Nanobody replacements at the surface of molybdenum cofactor guanylyltransferase

The target is molybdenum cofactor guanylyltransferase, an enzyme that attaches a guanine nucleotide to the molybdenum cofactor. The site spans helices, strands and connecting loops, with a mixture of charged, polar and hydrophobic side chains.

Target sequence: MPVTHASFPCSVLLLCGGRGQRMGGRDKGLLEWRGRPLIAWLHEQVRPLSDDLILSCNRNHERYAHYADQLVTDEDQDFQGPLAGIRAGMAVAHHEQMLVLPCDAPLVDRQLLEALLAHAGARPVVVRQGDYWQPLFCLLPTALKADLEQLWQAGERSPQRWFSRLAPVAVECPIDDPRLANLNTPEMLAAASLSADARES

Starting nanobody sequence: ELQLVESGGGLVQAGGSLTVSCAASGFTIRNLLMGWSRQAPGKERELVAAIIGDGITDYADTVKGRFTISRDNAKNTLYLQMNSLKPEDTAMYYCAKLRGGEGYEPSYWGQGTQVTVSG

Structure prediction before any mutation:
Amino acid sequence: MPVTHASFPCSVLLLCGGRGQRMGGRDKGLLEWRGRPLIAWLHEQVRPLSDDLILSCNRNHERYAHYADQLVTDEDQDFQGPLAGIRAGMAVAHHEQMLVLPCDAPLVDRQLLEALLAHAGARPVVVRQGDYWQPLFCLLPTALKADLEQLWQAGERSPQRWFSRLAPVAVECPIDDPRLANLNTPEMLAAASLSADARES
Amino acid sequence: ELQLVESGGGLVQAGGSLTVSCAASGFTIRNLLMGWSRQAPGKERELVAAIIGDGITDYADTVKGRFTISRDNAKNTLYLQMNSLKPEDTAMYYCAKLRGGEGYEPSYWGQGTQVTVSG
């Protein structure tokens, strides 16, 4: 008997590339926090939601490969930000919805992910904090692949500008929601450790 | 209909070589985390080799330097070249689509192909 392969609600794209790698900076998804790389914490939250975890990275492929069901690269030397990674993920996603997250946001929890998934439909679902959209925390219908490709060929490189044309659905989060923090300095890592200890107690 | 079909198993003398292959249908294996696991009689199934993306590989310590995993994206086929075979390599060999993360757990696998190493 055929086994259905649509039991999971989405593919997941983790964006693991960045300009800092090209500037000699450390790979932010691989920074250690509480004994594990940042991406490991995020992976733990998304693993149960999908059978299609896609990582987009341009460096440290062997380290990132450990966390991936699919591994894609942006081969363009002039990497122009996260829309390139989103485009690469859209091309290979197996489900009709693709959850997008940056790999250096280890405080994302299941409740936030479920809030995004609850609005799955024909429009992008995007986190909003006050007046600020967070375009790298979103759920995208993969039916939008052709629209994205058209804009990409016309020179568009901003996820925010792309979403703004599509009447995105907001998932509202507090302006200082710690779940949306990118932990990329020693001060932020130390503060996040204190917050994580309080949540466990 | 998703299928993984292994072939190329058989009997081989210790020190010999053998290539097993796995034809995938119903999905494309390019970019995917794929692997070979084996199960010897009375033993638990163990992952021996994995491949992902543009040819990033990982091997169990017991087969490093002797086994090579590869794939042909045009034929949608995964291979395991096994050299310097030992009687301990006798097992049913399974092609698998794997999940990333701890242990590389299989999410889908074929029926397997038997490799028997004599001597």

All structures and effects on binding are computed, and none has been tested by experiment. Numbering runs sequentially along each chain, without an antibody scheme. Every replacement is in the binder, whose recognition loops are CDR1, CDR2 and CDR3, and each design is compared with the parent sequence, meaning the best design so far.

What happens on changing arginine 99 to leucine and serine 107 to aspartate in CDR3? Computed binding goes down sharply. Binder Arg99 lies against target Arg47, while binder Ser107 has no steady partner. The new design has no reliable placement on the target, and this result cannot separate the two replacements.

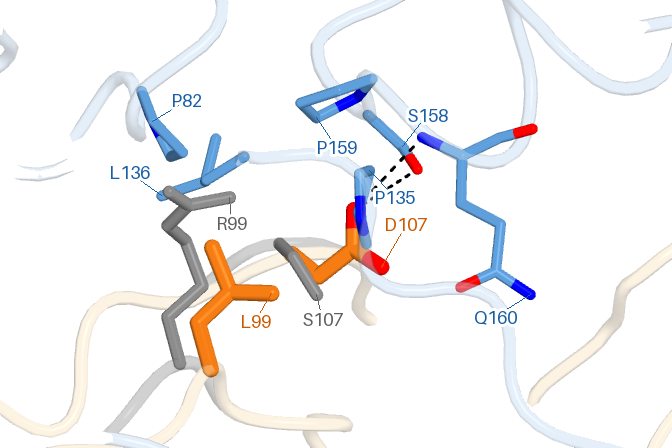
Arginine 99 to leucine and serine 107 to aspartate, with the old binder overlaid on the new pose, old side chains gray, new ones orange, and target residues including Pro82, Pro135 and Gln160 blue. Dashes in these pictures mark polar contacts in a single prediction; only those that persist from model to model count as bonds in the text.

What about lysine 97 to leucine, at the start of CDR3? The predicted effect is negative. Binder Lys97 grazes target Asp51, and with leucine the placement becomes uncertain. A positive charge near that acid may be useful despite the light contact.

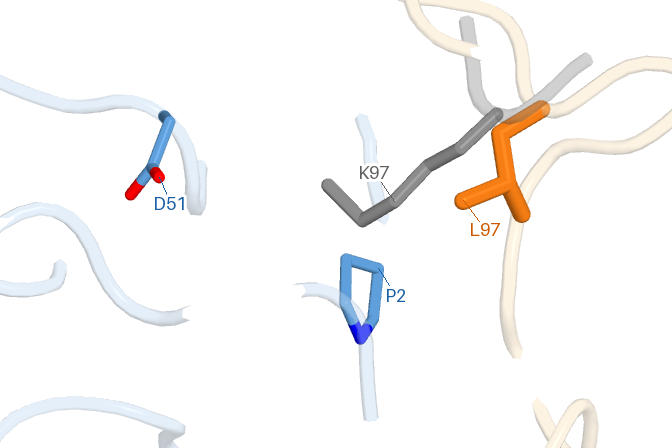
Lysine 97 to leucine, with target Pro2 and Asp51.

How does isoleucine 52 to tyrosine fare in CDR2? It is predicted to impair binding severely. Binder Ile52 rests against target Ala68, Gln70 and Leu71, whereas the tyrosine design finds no dependable fit. This patch may be too snug for an aromatic ring.

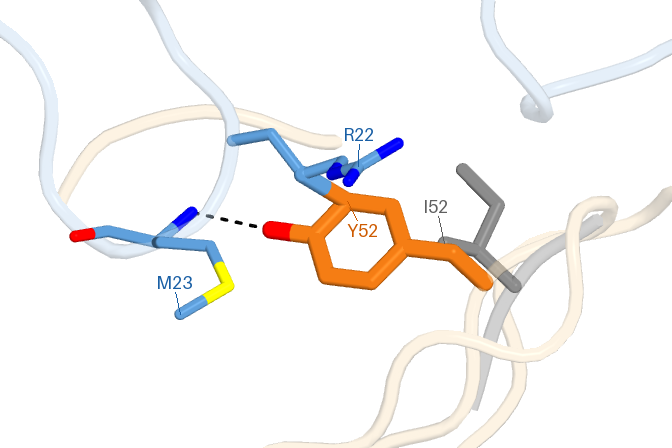
Isoleucine 52 to tyrosine, with the old binder overlaid on the new pose beside target Arg22 and Met23.

What does serine 107 to aspartate do alone? It is predicted to be neutral, and is not kept. The serine has no consistent contact, and the aspartate comes near the like charge of target Asp51 at no evident cost in this background.

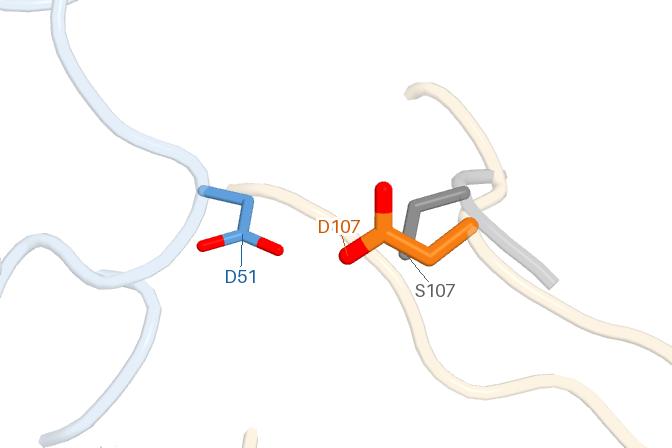
Serine 107 to aspartate, with target Asp51.

And arginine 99 to serine? This design is expected to be a much weaker binder, and its position on the target is uncertain. Serine removes a positive charge beside target Arg47, but is probably too short to replace the packing that arginine supplies.

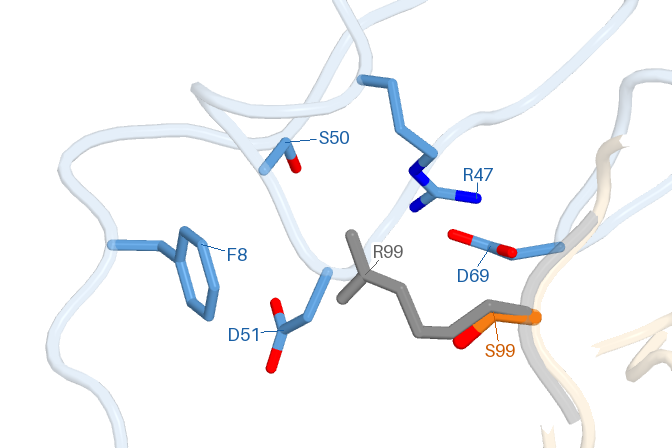
Arginine 99 to serine, with target Arg47, Asp51 and Asp69.

What follows from isoleucine 52 to leucine? The predicted effect is strongly negative, and no reliable complex emerges. Leucine matches isoleucine in size but branches differently. Together with the tyrosine result, this suggests that target Ala68, Gln70 and Leu71 select for a particular shape.

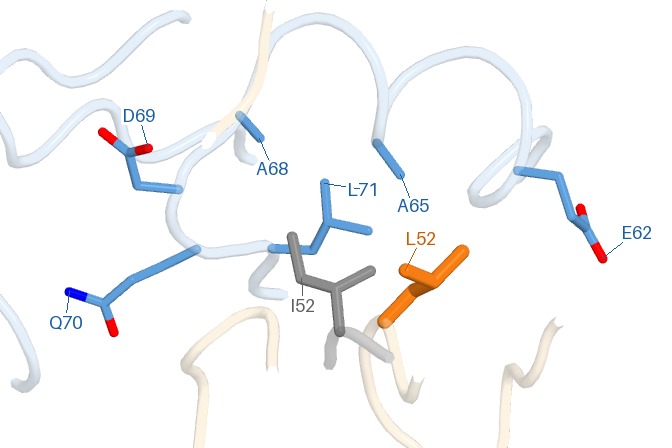
Isoleucine 52 to leucine, with target Ala68, Gln70 and Leu71.

How do aspartate 54 to methionine and isoleucine 56 to leucine fare together in CDR2? Computed binding goes down. Binder position 54 loses its faint contact with target Thr73, while position 56 still meets target His61 and Glu62. Elsewhere, binder Leu33 and Arg99 stop packing against target Asp69 and Arg47, respectively. Either replacement could be responsible.

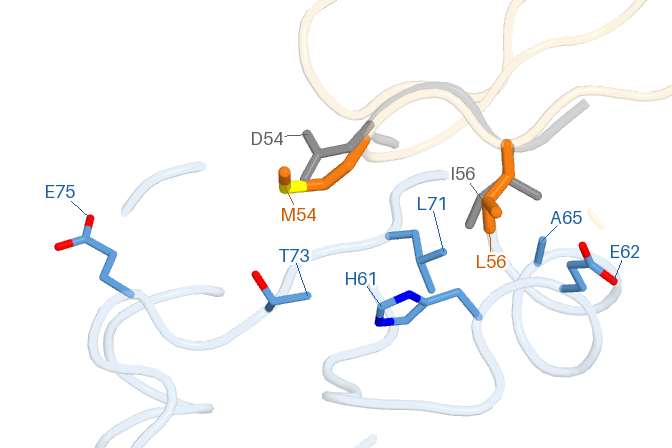
Aspartate 54 to methionine and isoleucine 56 to leucine, with target His61, Glu62 and Thr73.

What does arginine 99 to leucine do alone? It is predicted to improve binding, and this design becomes the parent sequence. Leucine keeps the contact with target Arg47 and adds one with target Asp51, probably supplying the bulk that serine lacks without arginine's repulsion. The earlier pairing with binder Asp107 therefore shows that a beneficial replacement and a neutral one can combine badly.

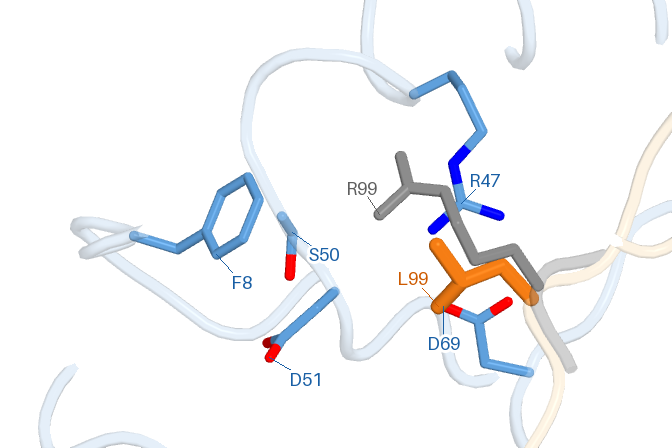
Arginine 99 to leucine, with target Arg47, Asp51 and Asp69.

What comes of glycine 53 to tyrosine in CDR2 with glutamate 105 to arginine in CDR3? Computed binding goes up, and both join Leu99 in the parent sequence. Where glycine only brushes target Leu71, tyrosine lies against both that residue and target His61. Binder position 105, previously without a steady partner, now puts a like charge near target Arg47.

Elsewhere, binder Phe27 reaches target His94, binder Tyr108 reaches target Val3, and binder Asn31 gains a hydrogen bond to the backbone of target Leu71. The new ring's packing is a plausible source of the gain, but neither replacement is tested alone.

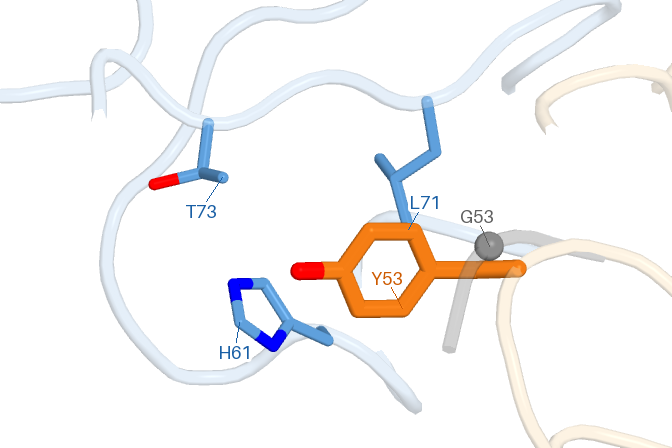
Glycine 53 to tyrosine, with target His61, Leu71 and Thr73.

How does serine 107 to aspartate behave in this parent sequence? It is predicted to be strongly deleterious. Serine skims target Thr4, whereas aspartate again approaches target Asp51, and CDR1 loses packing against target His94 and Val72. Since the same replacement is neutral in the starting design, the repulsion may matter only once binder Leu99 sits against that acid.

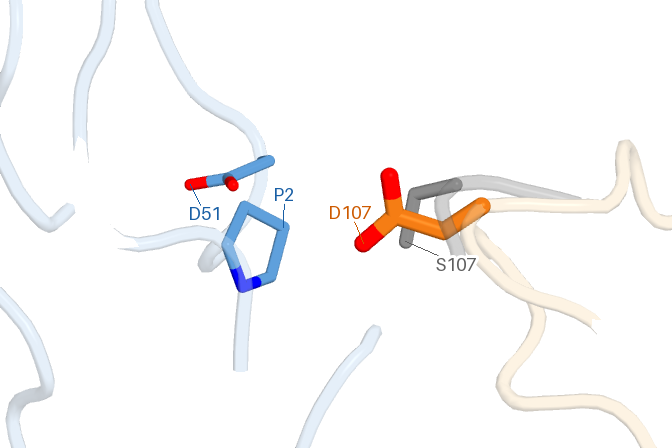
Serine 107 to aspartate, with target Pro2 and Asp51.

What about leucine 32 to arginine in CDR1? It is predicted to impair binding. Leucine contacts target Gln70 and His94. Arginine hydrogen bonds to the former, leaves the latter and forms a salt bridge with target Asp52. Meanwhile, binder Phe27 loses target His94, and binder Asn31 loses its side-chain bond to target Leu71 and its packing against target Val72. These losses apparently outweigh the new polar contacts.

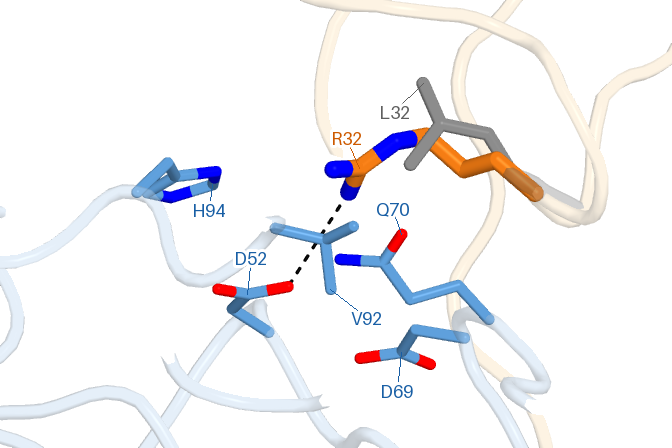
Leucine 32 to arginine, with target Asp52, Gln70 and His94.

What if threonine 28 to serine accompanies leucine 32 to arginine? The predicted effect is again negative. Neither side chain at CDR1 position 28 engages the target consistently. The salt bridge to target Asp52 returns with the same CDR1 losses, so serine offers no apparent rescue.

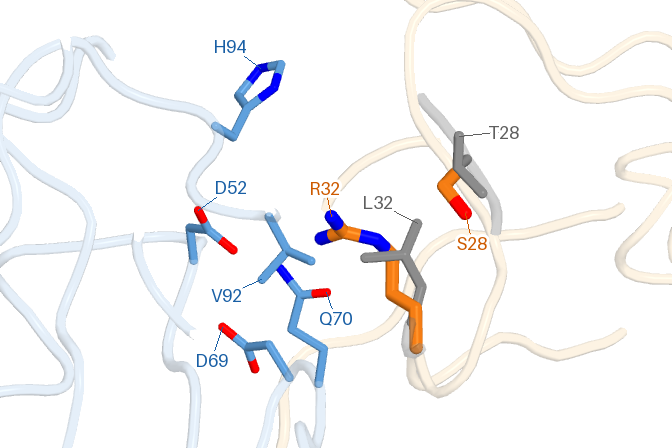
Threonine 28 to serine and leucine 32 to arginine, with target Asp52, Gln70 and His94.

How does leucine 98 to tyrosine fare in CDR3? Computed binding is essentially unchanged, and the parent sequence stays. Either side chain only grazes target Asp69. Binder Phe27 and Tyr108 lose their respective contacts with target His94 and Val3, suggesting that these are not decisive by themselves.

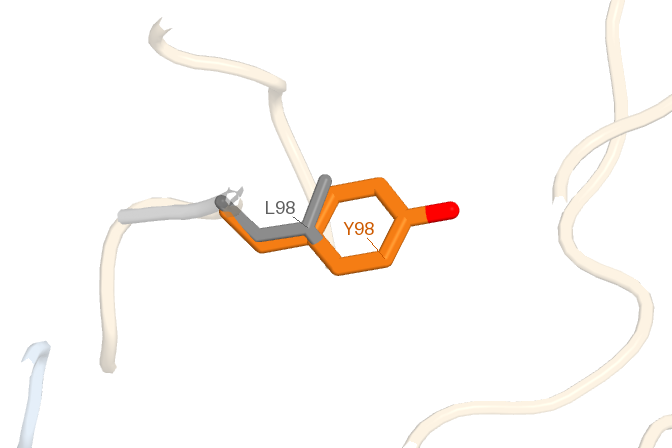
Leucine 98 to tyrosine, with no target residue near enough to draw.

What do glycine 100 to serine and serine 107 to aspartate do together in CDR3? Computed binding goes down steeply. In the parent sequence, the backbone of binder Gly100 hydrogen bonds to target Arg47 and Asp69. The new complex is too uncertain to interpret, although binder Asp107 alone already causes a large predicted loss here.

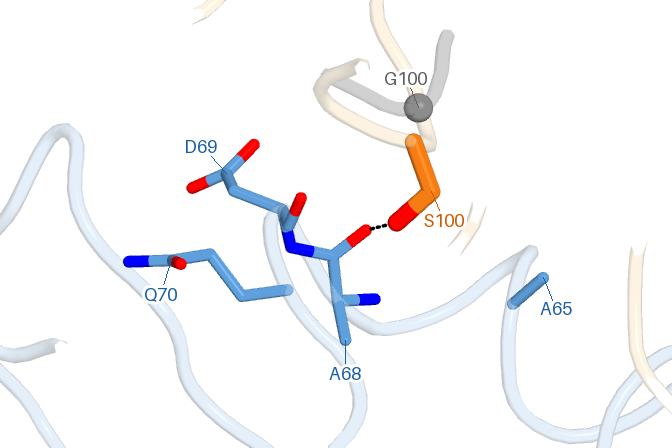
Glycine 100 to serine, with the old binder overlaid on the new pose beside target Ala65, Ala68, Asp69 and Gln70.

And leucine 32 to arginine with serine 107 to aspartate? The design is expected to be a far weaker binder. Binder Arg32 again pairs with target Asp52, and the same CDR1 contacts disappear. Binder Asp107 hydrogen bonds to target His5 but remains close to target Asp51. Each replacement is unfavorable alone in this parent sequence, and the added bond does not appear to compensate.

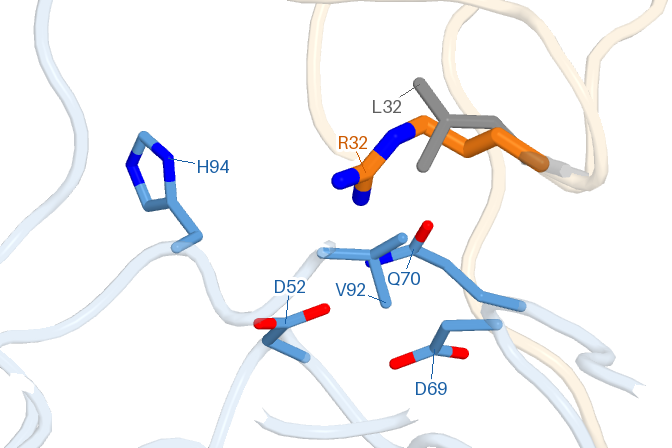
Leucine 32 to arginine, with target Asp52, Gln70 and His94.

What is the effect of glycine 100 to asparagine? It is predicted to be deleterious. Asparagine keeps the backbone bonds to target Arg47 and Asp69, adds bonds to target His43, Ala65 and His66, and rests against that last histidine. However, binder Gly101 loses its backbone bond to target His66, binder Asn31 its side-chain bond to target Leu71, and binder Phe27 its contact with target His94. Accommodating asparagine may shift the nanobody enough to outweigh the local gains.

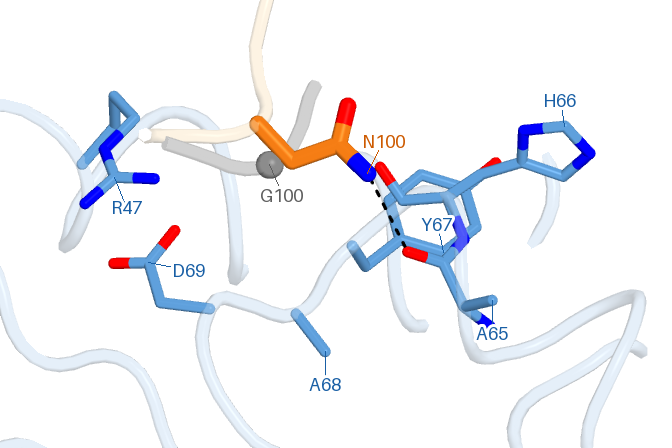
Glycine 100 to asparagine, with target Arg47, Ala65, His66 and Asp69.

What happens with leucine 99 to tryptophan and serine 107 to tyrosine? The pair is predicted to impair binding greatly, leaving no trustworthy placement. Tryptophan may be too large for leucine's space against target Arg47 and Asp51, but the tyrosine could also be responsible.

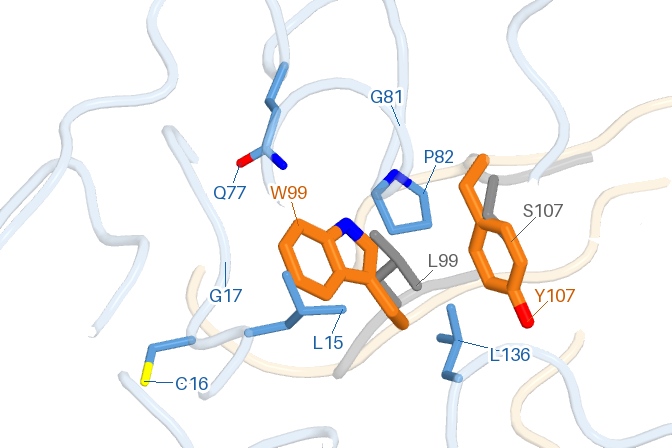
Leucine 99 to tryptophan and serine 107 to tyrosine, with the old binder overlaid on the new pose beside target Leu15, Pro82 and Leu136.

What does glycine 100 to serine do alone? The predicted effect is positive, and the replacement is kept. Serine preserves the backbone bonds to target Arg47 and Asp69, while its hydroxyl bonds to both and to target His43. It also nestles against target Tyr67 and Ala68, and binder Tyr53 gains a hydrogen bond to target His61.

As with asparagine, binder Gly101 loses its bond to target His66, but here the CDR1 contacts survive. Serine seems small enough to add polar contacts without disturbing them. Its earlier poor showing thus points to the accompanying binder Asp107.

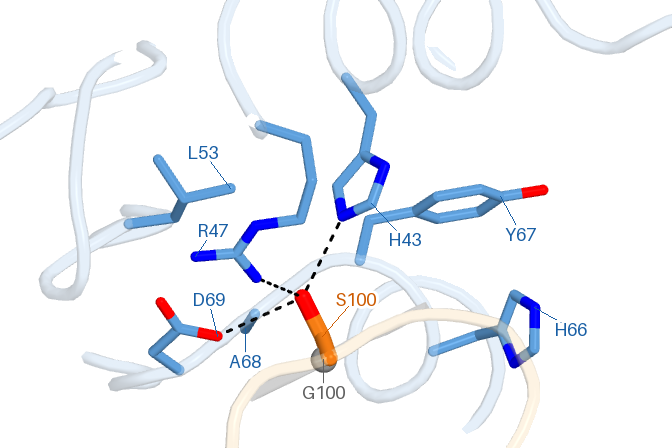
Glycine 100 to serine, with target His43, Arg47, Tyr67, Ala68 and Asp69.

The best design overall combines glycine 53 to tyrosine, arginine 99 to leucine, glycine 100 to serine and glutamate 105 to arginine. It is expected to be a much stronger binder than the starting nanobody, and its interface is modeled with confidence.

Final sequence: ELQLVESGGGLVQAGGSLTVSCAASGFTIRNLLMGWSRQAPGKERELVAAIIYDGITDYADTVKGRFTISRDNAKNTLYLQMNSLKPEDTAMYYCAKLLSGEGYRPSYWGQGTQVTVSG

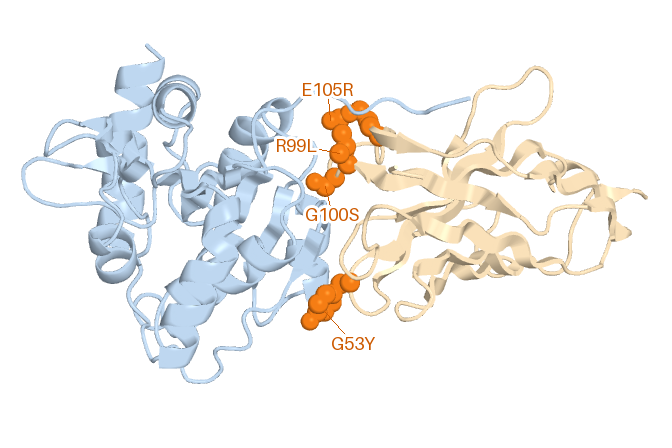
The whole final complex, with the target pale blue, the binder pale orange and side chains that differ from the start as orange spheres.

For this target, the predictions favor a binder whose Asn31 and Leu33 pair backbone to backbone with target Leu71 and Asp69, with leucine between them at position 32 against target Gln70 and His94. In CDR2 they favor isoleucine specifically at 52, and the best design places Tyr53 and Ile56 against the target helix around His61, although the tyrosine's benefit is not separated from that of binder Arg105. In CDR3 they favor lysine at 97 near target Asp51, a medium-sized hydrophobic side chain at 99 against target Arg47 and Asp51, and a small hydroxyl side chain at 100 among target His43, Arg47 and Asp69.

The binder residues they disfavor are arginine at 32, leucine or tyrosine at 52, leucine at 97, serine at 99, asparagine at 100, and aspartate at 107 once Leu99 is present. Added salt bridges and hydrogen bonds accompany a predicted gain here only when the existing CDR1 contacts stay in place.